Nanobody substitutions against a Lachnospiraceae Fic/DOC family protein

The starting design is a 120-residue nanobody that lies across a mostly helical surface of a Fic/DOC family protein from Lachnospiraceae, possibly one domain of the full protein. All structures here are computed models, so read every effect on binding as a prediction.

Target: MPYQTFGGADLFPNIYDKAVRYLFGFATNQVFRDGNKRTAAITMLVFLHFNDIELDISSSELAQVTLDVANKKLTEEQVKQFLIKHTI

Starting nanobody: QVQLVESGGGLVQPGGSLRLSCAASGFPISSRYFSWVRQAPGEGFEWVSSIGRDGNPFDGDSAKGRFTTSRDDAKNTLYLQMSNLQPEDTGVYYCATVLHPDSDKYHISWGQGTQVTVSS

Structure prediction before any mutation:
């Protein structure tokens, strides 16, 4: 669940897990429209930024990942690895 | 020159209510997506809620059932109505947006925050 925290201290892997769950939570629990997809992606970016994680991705790459999540083409683990790979 | 200014924080007793405002200048909020985040002293940031252009909020666990996020595009202002506040809600509350979300380079813009203190 994207709204639950793990007990104890948060680790860097937990931050990525939370970010991914925010994106997937929007995709699985809402009728996905253009506004909802962008809200989900922006929520993930804001959360990562406030936790000192910046991504080196283009807006088109972010849009494609978000669309692929909405179309059930990516797993949570695949998105997590994508975020890690693009972390500055 | 995008600017966000949070206000409306203060000291309240447990069970109390506050309404936070985020006044935007330099751009109309109707074109943007916003998030509320908060930070307790000495802790990391927690996402509270987000709101898209259609006015429908998306709430984190801490906000569900107690907080309502809204926007007033005519006043260029976002709101976070908080009710049933508890000591765990103490922290600095920030509103944030992504600048240039359609470009190859994005930036986060956020205000200085507004302090909420819940104490008996």

Numbering is sequential along each chain, not by an antibody scheme. The binder's framework residues Val37, Phase-neighbour Phe45, Tyr94 and Trp110 gather around target Phe50, while framework Trp47 rests against target Tyr22, Phe26 and Thr43. CDR1 and CDR2 meet the target helix running from Asn36 to Val46, and CDR3 reaches from target Ile42 to Phe50. Each mutant is built from the parent, meaning the best design so far, and compared with it.

1. Ser103Asn changes a CDR3 residue that has no lasting contact with the target. The predicted binding is unchanged relative to the parent. Asparagine finds no partner either, so this appears to be an exchange of small polar side chains outside the interface. The substitution is not kept.

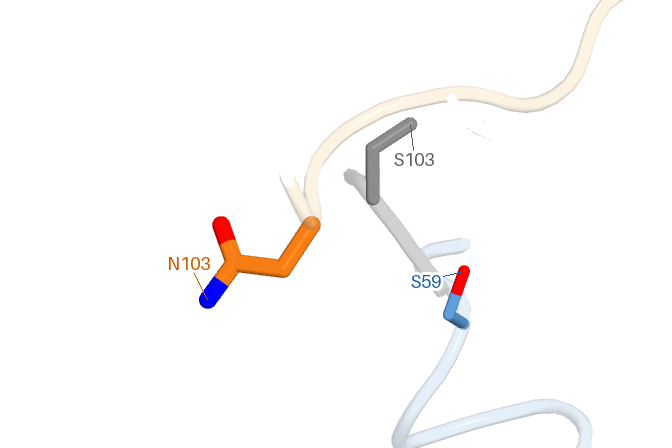
Ser103Asn near target Ser59, with the old side chain in gray, the new one in orange and target residues in blue. The close-ups each come from a single predicted structure, whose polar contacts are dashed; the discussion ignores those that don't recur across predictions.

2. Tyr33Phe, Ala96Val and Ile108Leu come together. CDR1 Tyr33 touches target Gly35, Arg38, Thr39 and Ile42; in CDR3, Ala96 meets target Phe50, and Ile108 meets target Val46 and His49. Modelled binding by this mutant resembles that of the parent. Phe33 holds only Thr39 and Ile42, Val96 adds Val46, and Leu108 keeps both partners. The nonpolar surface is largely preserved, though small gains and losses could cancel. The parent stays.

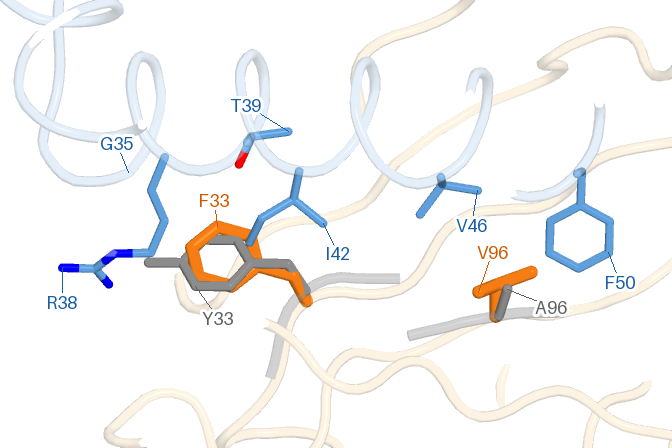
Tyr33Phe and Ala96Val with target Arg38, Thr39, Ile42, Val46 and Phe50.

3. Phe58Val shrinks a CDR2 residue that lies against target Phe26, Gln30, Asn36 and Thr39. This form of the binder is predicted to grip the target about as tightly as the parent, which is retained. Valine keeps Phe26 and picks up target Phe32 while giving up the others, suggesting that the site can do without an aromatic ring.

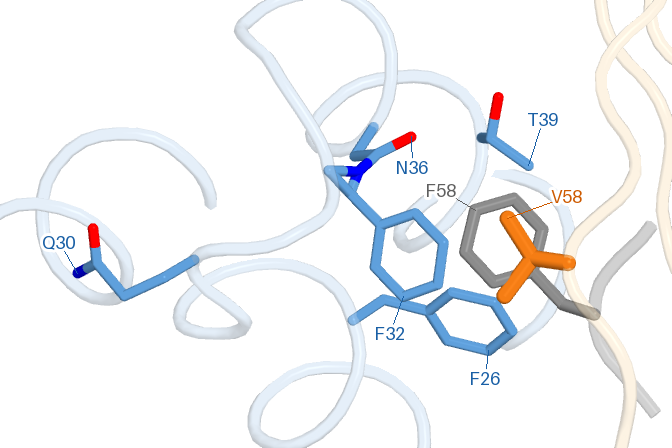
Phe58Val with target Phe26, Gln30, Phe32, Asn36 and Thr39.

4. Ser35Tyr, Ser50Asp and Tyr106Thr alter all three loops. CDR1 Ser35 touches target Val46, CDR2 Ser50 hydrogen-bonds to target Thr43, and CDR3 Tyr106 leans on target Leu45. Together they sharply reduce predicted binding and are dropped. The mutant has no reliable placement on the target. A bulky ring at 35 or a partly buried charge at 50 could disrupt the fit, but the three effects cannot be separated.

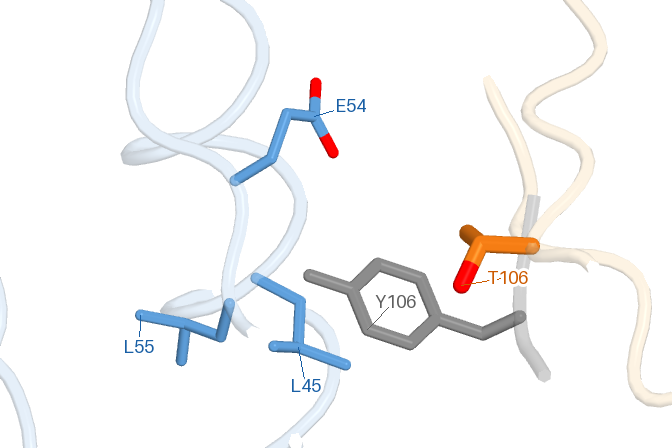
Tyr106Thr, with the mutant superimposed on the parent's pose, beside target Leu45, Glu54 and Leu55.

5. Asp102Asn removes a negative charge from a CDR3 position with no persistent target contact. Computed affinity stays level, and the parent is unchanged. Asn102 also stays clear of the target, so the charge here probably matters little.

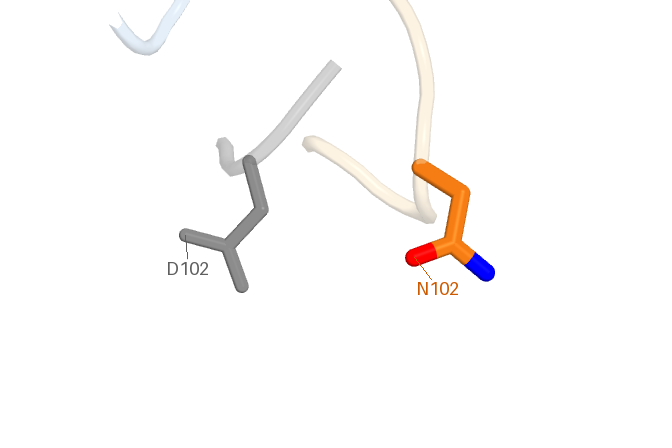
Asp102Asn, with the parent superimposed on the mutant's pose and no target residue near enough to draw.

6. Tyr33Phe, now alone, takes the hydroxyl off the ring that touches target Gly35, Arg38, Thr39 and Ile42. The models suggest essentially unchanged binding. Phenylalanine keeps all of these but Gly35, and binder Ser35 loses touch with target Val46. The hydroxyl seems dispensable, but removing it brings no clear gain, so tyrosine stays.

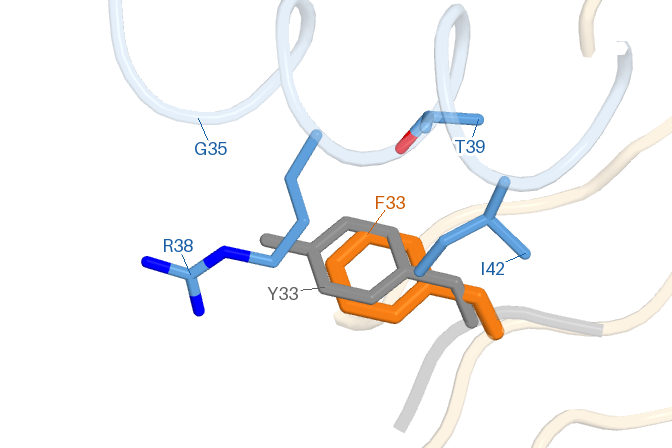
Tyr33Phe with target Gly35, Arg38, Thr39 and Ile42.

7. Ser50Arg, Asp104Glu and Tyr106Phe replace the serine bonded to target Thr43, a CDR3 aspartate that grazes target Ile57, Ser58 and Ser59, and the tyrosine against target Leu45. Predicted binding is greatly weakened, and the set is discarded. No dependable pose emerges. Arginine is the most drastic substitution, and both mutants that put a charge at binder position 50 fare badly. Both also alter Tyr106, however, so the serine's importance remains an inference.

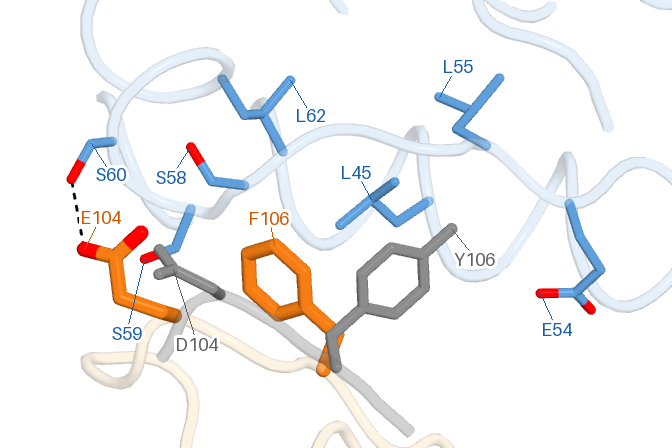
Tyr106Phe and Asp104Glu with target Leu45, Glu54, Leu55, Ser58 and Ser59.

8. Ala96Tyr, Val98Arg and Ile108Thr change three nonpolar CDR3 residues, which respectively meet target Phe50, Ile42, and Val46 with His49. Modelled binding trails far behind that of the parent, which stays. The mutant cannot be positioned with confidence. Crowding at 96, a charge against Ile42 and lost hydrophobic surface at 108 are all plausible causes, and none is isolated.

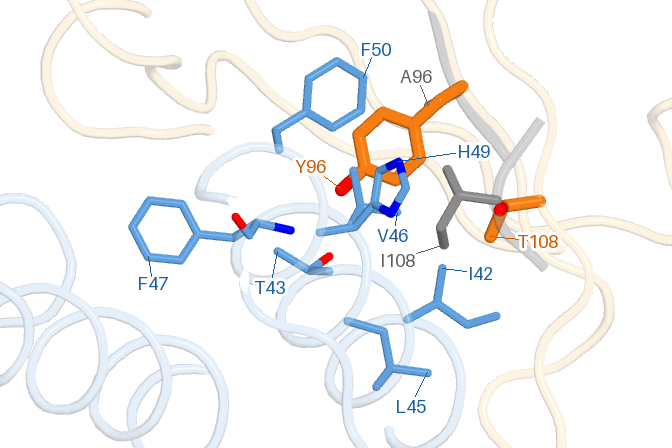
Ile108Thr and Ala96Tyr, superimposed on the parent's pose, with target Ile42, Leu45, Val46, His49 and Phe50.

9. Asp104Thr neutralizes the aspartate that skims target Ile57, Ser58 and Ser59. This form is expected to hold the target about as tightly as the parent. Threonine just brushes Ser58, and binder His100 gains a hydrogen bond to target Ser59. A bond at this edge may be worth little because water competes for it. The substitution is not carried forward.

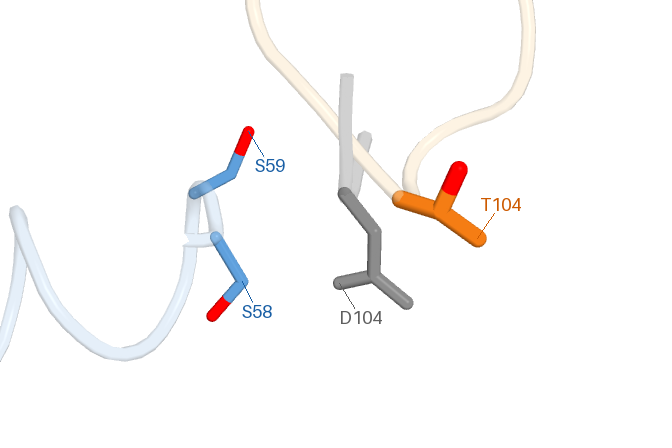
Asp104Thr with target Ser58 and Ser59.

10. Asp104Gly removes the same lightly touching side chain entirely. In the model, this does not appreciably alter binding, and the parent stands. Glycine still makes glancing contact with target Ile57 and Ser58. With threonine and glycine both tolerated, the aspartate appears to contribute little.

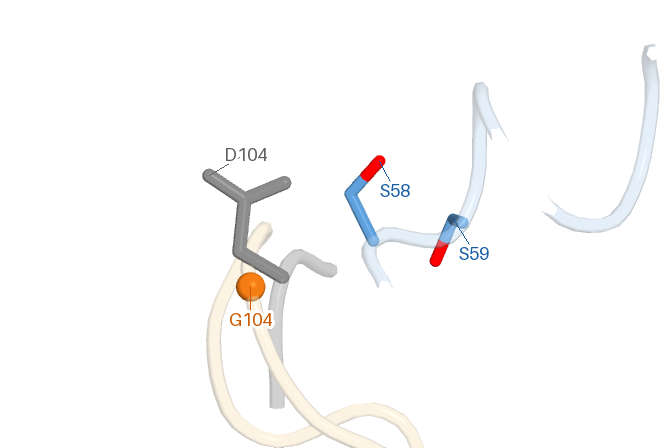
Asp104Gly with target Ser58 and Ser59.

11. Tyr106Pro exchanges the aromatic residue on target Leu45 for a compact ring that constrains the backbone. Predicted affinity remains about level. Proline still touches Leu45, so in this parent a modest nonpolar contact seems sufficient. Tyrosine is retained.

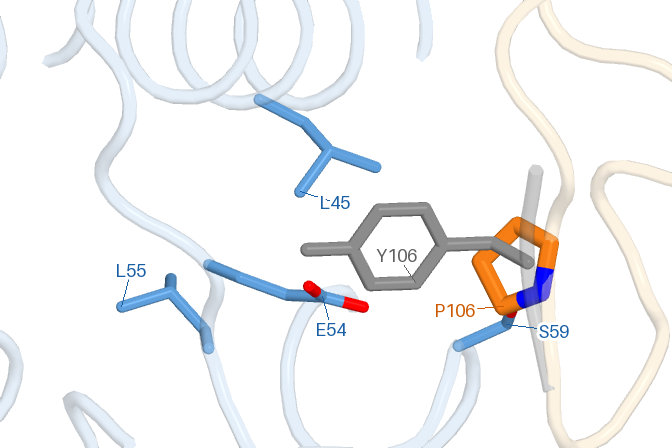
Tyr106Pro with target Leu45, Glu54, Leu55 and Ser59.

12. Ile108Asn puts a polar amide in place of the side chain lying against target Val46 and His49. The calculations suggest poorer binding, and the mutant is set aside. Its pose is uncertain, so new contacts cannot be read. Since this substitution stands alone and leucine was tolerated in mutant 2, the position probably needs hydrophobic bulk to cover this part of the helix.

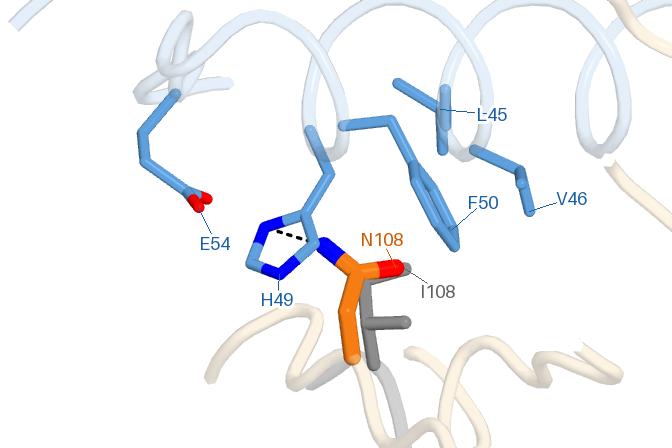
Ile108Asn with target Leu45, Val46, His49, Phe50 and Glu54.

13. His100Leu replaces a CDR3 histidine that makes no consistent target contact in the parent. Predicted binding is improved, and this mutant becomes the parent. Leucine only grazes target Ser59, but binder Tyr106 now also reaches target Leu55. The direct contact hardly explains the gain; leucine may help the loop settle against the target.

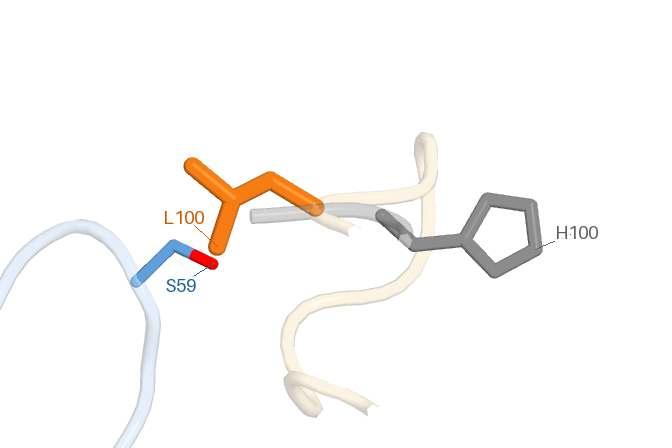
His100Leu with target Ser59.

14. Pro28Ser, Phe58Leu and Lys105Arg are added to the Leu100 parent. Neither CDR1 Pro28 nor CDR3 Lys105 has a stable target contact, while Phe58 touches target Phe26, Gln30, Asn36 and Thr39. Computed binding surpasses that of the parent, and all three are carried forward. Ser28 remains off the interface. Leu58 keeps Phe26, Asn36 and Thr39 and trades Gln30 for target Val31 and Ala40. Arg105 forms a salt bridge with target Asp56 and rests against target Ile88. A more hydrophobic fit at 58 and the new charge pair could each help, but neither is tested alone.

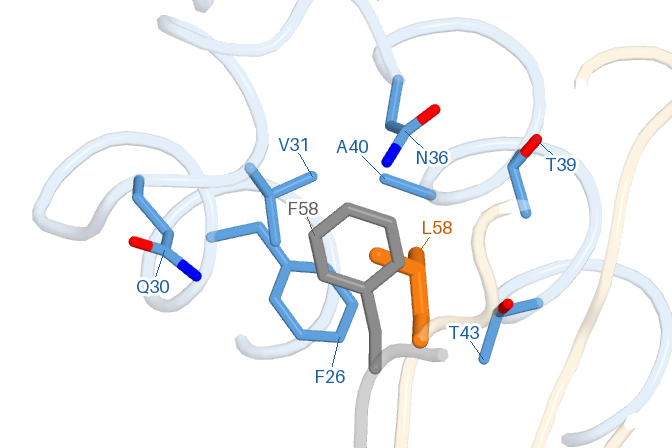
Phe58Leu with target Phe26, Gln30, Val31, Asn36, Thr39 and Ala40.

15. Leu58Met, Leu100Arg and Arg105Asn revisit three recently changed positions. In the parent, Leu58 sits among target Phe26, Val31, Asn36, Thr39 and Ala40, Leu100 now contacts target Ile42 and Ser59, and Arg105 engages target Asp56 and Ile88. This form is predicted to grip the target far less tightly and is not kept. Met58 loses Val31 and Asn36, and neither Arg100 nor Asn105 holds a contact. Binder Tyr106 also loses target Leu55 and Ile57, including a hydrogen bond to the Leu55 backbone. The spread of the losses suggests that these CDR3 contacts support one another, though the blame cannot be divided.

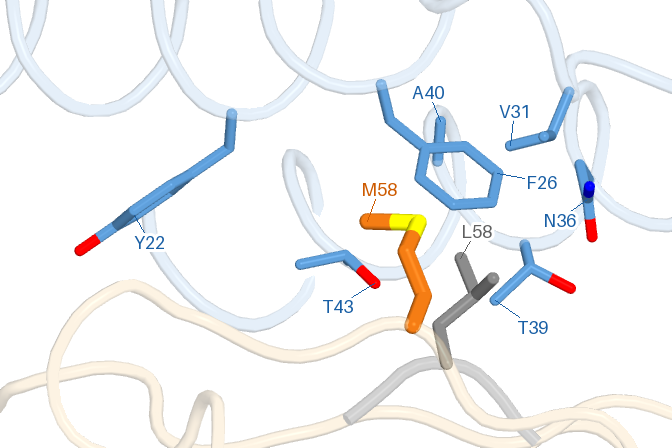
Leu58Met with target Phe26, Val31, Asn36, Thr39 and Ala40.

16. Ser31Asp, Tyr106Leu and Ile108Val are made together. CDR1 Ser31 has no regular target partner. Tyr106 lies against target Leu45, Leu55 and Ile57 and hydrogen-bonds to Glu54 and the Leu55 backbone, while Ile108 covers target Leu45, Val46 and His49. The combination strongly reduces modelled binding, so the parent stays. Asp31 makes no contact. Leu106 touches target Leu45, Ile57, Ser59 and Leu62 but forms neither hydrogen bond, and Val108 keeps only His49. Either loss could matter. Proline was tolerated at 106 before tyrosine had these extra contacts, so that position may have become more demanding.

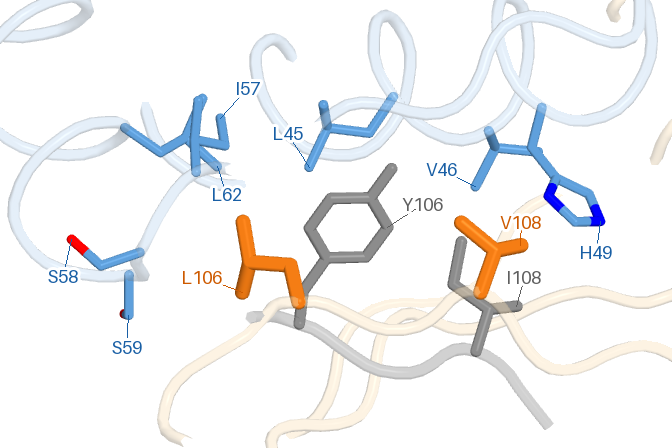
Tyr106Leu and Ile108Val with target Leu45, Val46, His49, Ile57, Ser59 and Leu62.

The best design overall is mutant 14, which carries Pro28Ser, Phe58Leu, His100Leu and Lys105Arg. It is predicted to bind far better than the starting design, with moderate confidence in the modelled interface.

Final nanobody: QVQLVESGGGLVQPGGSLRLSCAASGFSISSRYFSWVRQAPGEGFEWVSSIGRDGNPLDGDSAKGRFTTSRDDAKNTLYLQMSNLQPEDTGVYYCATVLLPDSDRYHISWGQGTQVTVSS

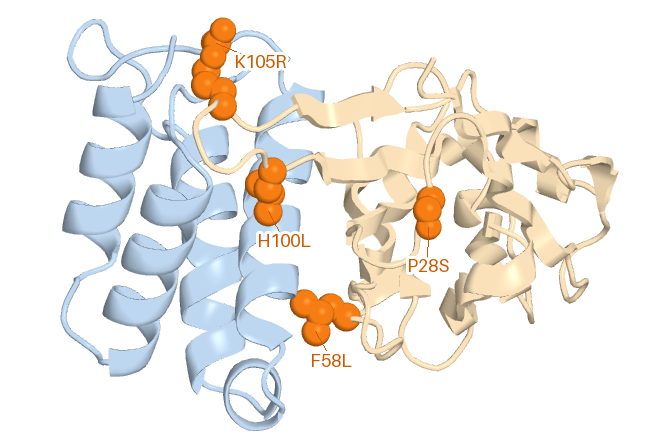
The final complex, with the target in pale blue, the binder in pale orange and the side chains that differ from the start as orange spheres.

The predictions favor a binder that covers this target's helices with nonpolar side chains. Binder Val37, Phe45, Ala96 and Trp110 surround target Phe50, Trp47 and Leu58 share target Phe26, and an aromatic ring at 33 joins Val98 on target Ile42. Binder position 108 favors isoleucine or leucine against target Val46 and His49. Leucine at 100 is the only substitution that improves predicted binding on its own.

Toward the target loop from Glu54 to Ile57, the best model adds polar contacts: binder Tyr106 supplies hydrogen bonds and Arg105 pairs with target Asp56. The substitutions tried at binder positions 102 to 104 bring no predicted gain. The clearest thing to avoid is a polar residue at 108. On weaker evidence from combined substitutions, the predictions also favor keeping the small serines at binder positions 35 and 50, and avoiding a large ring at 96, a charge at 98 or 100, and the loss of Arg105 or Tyr106.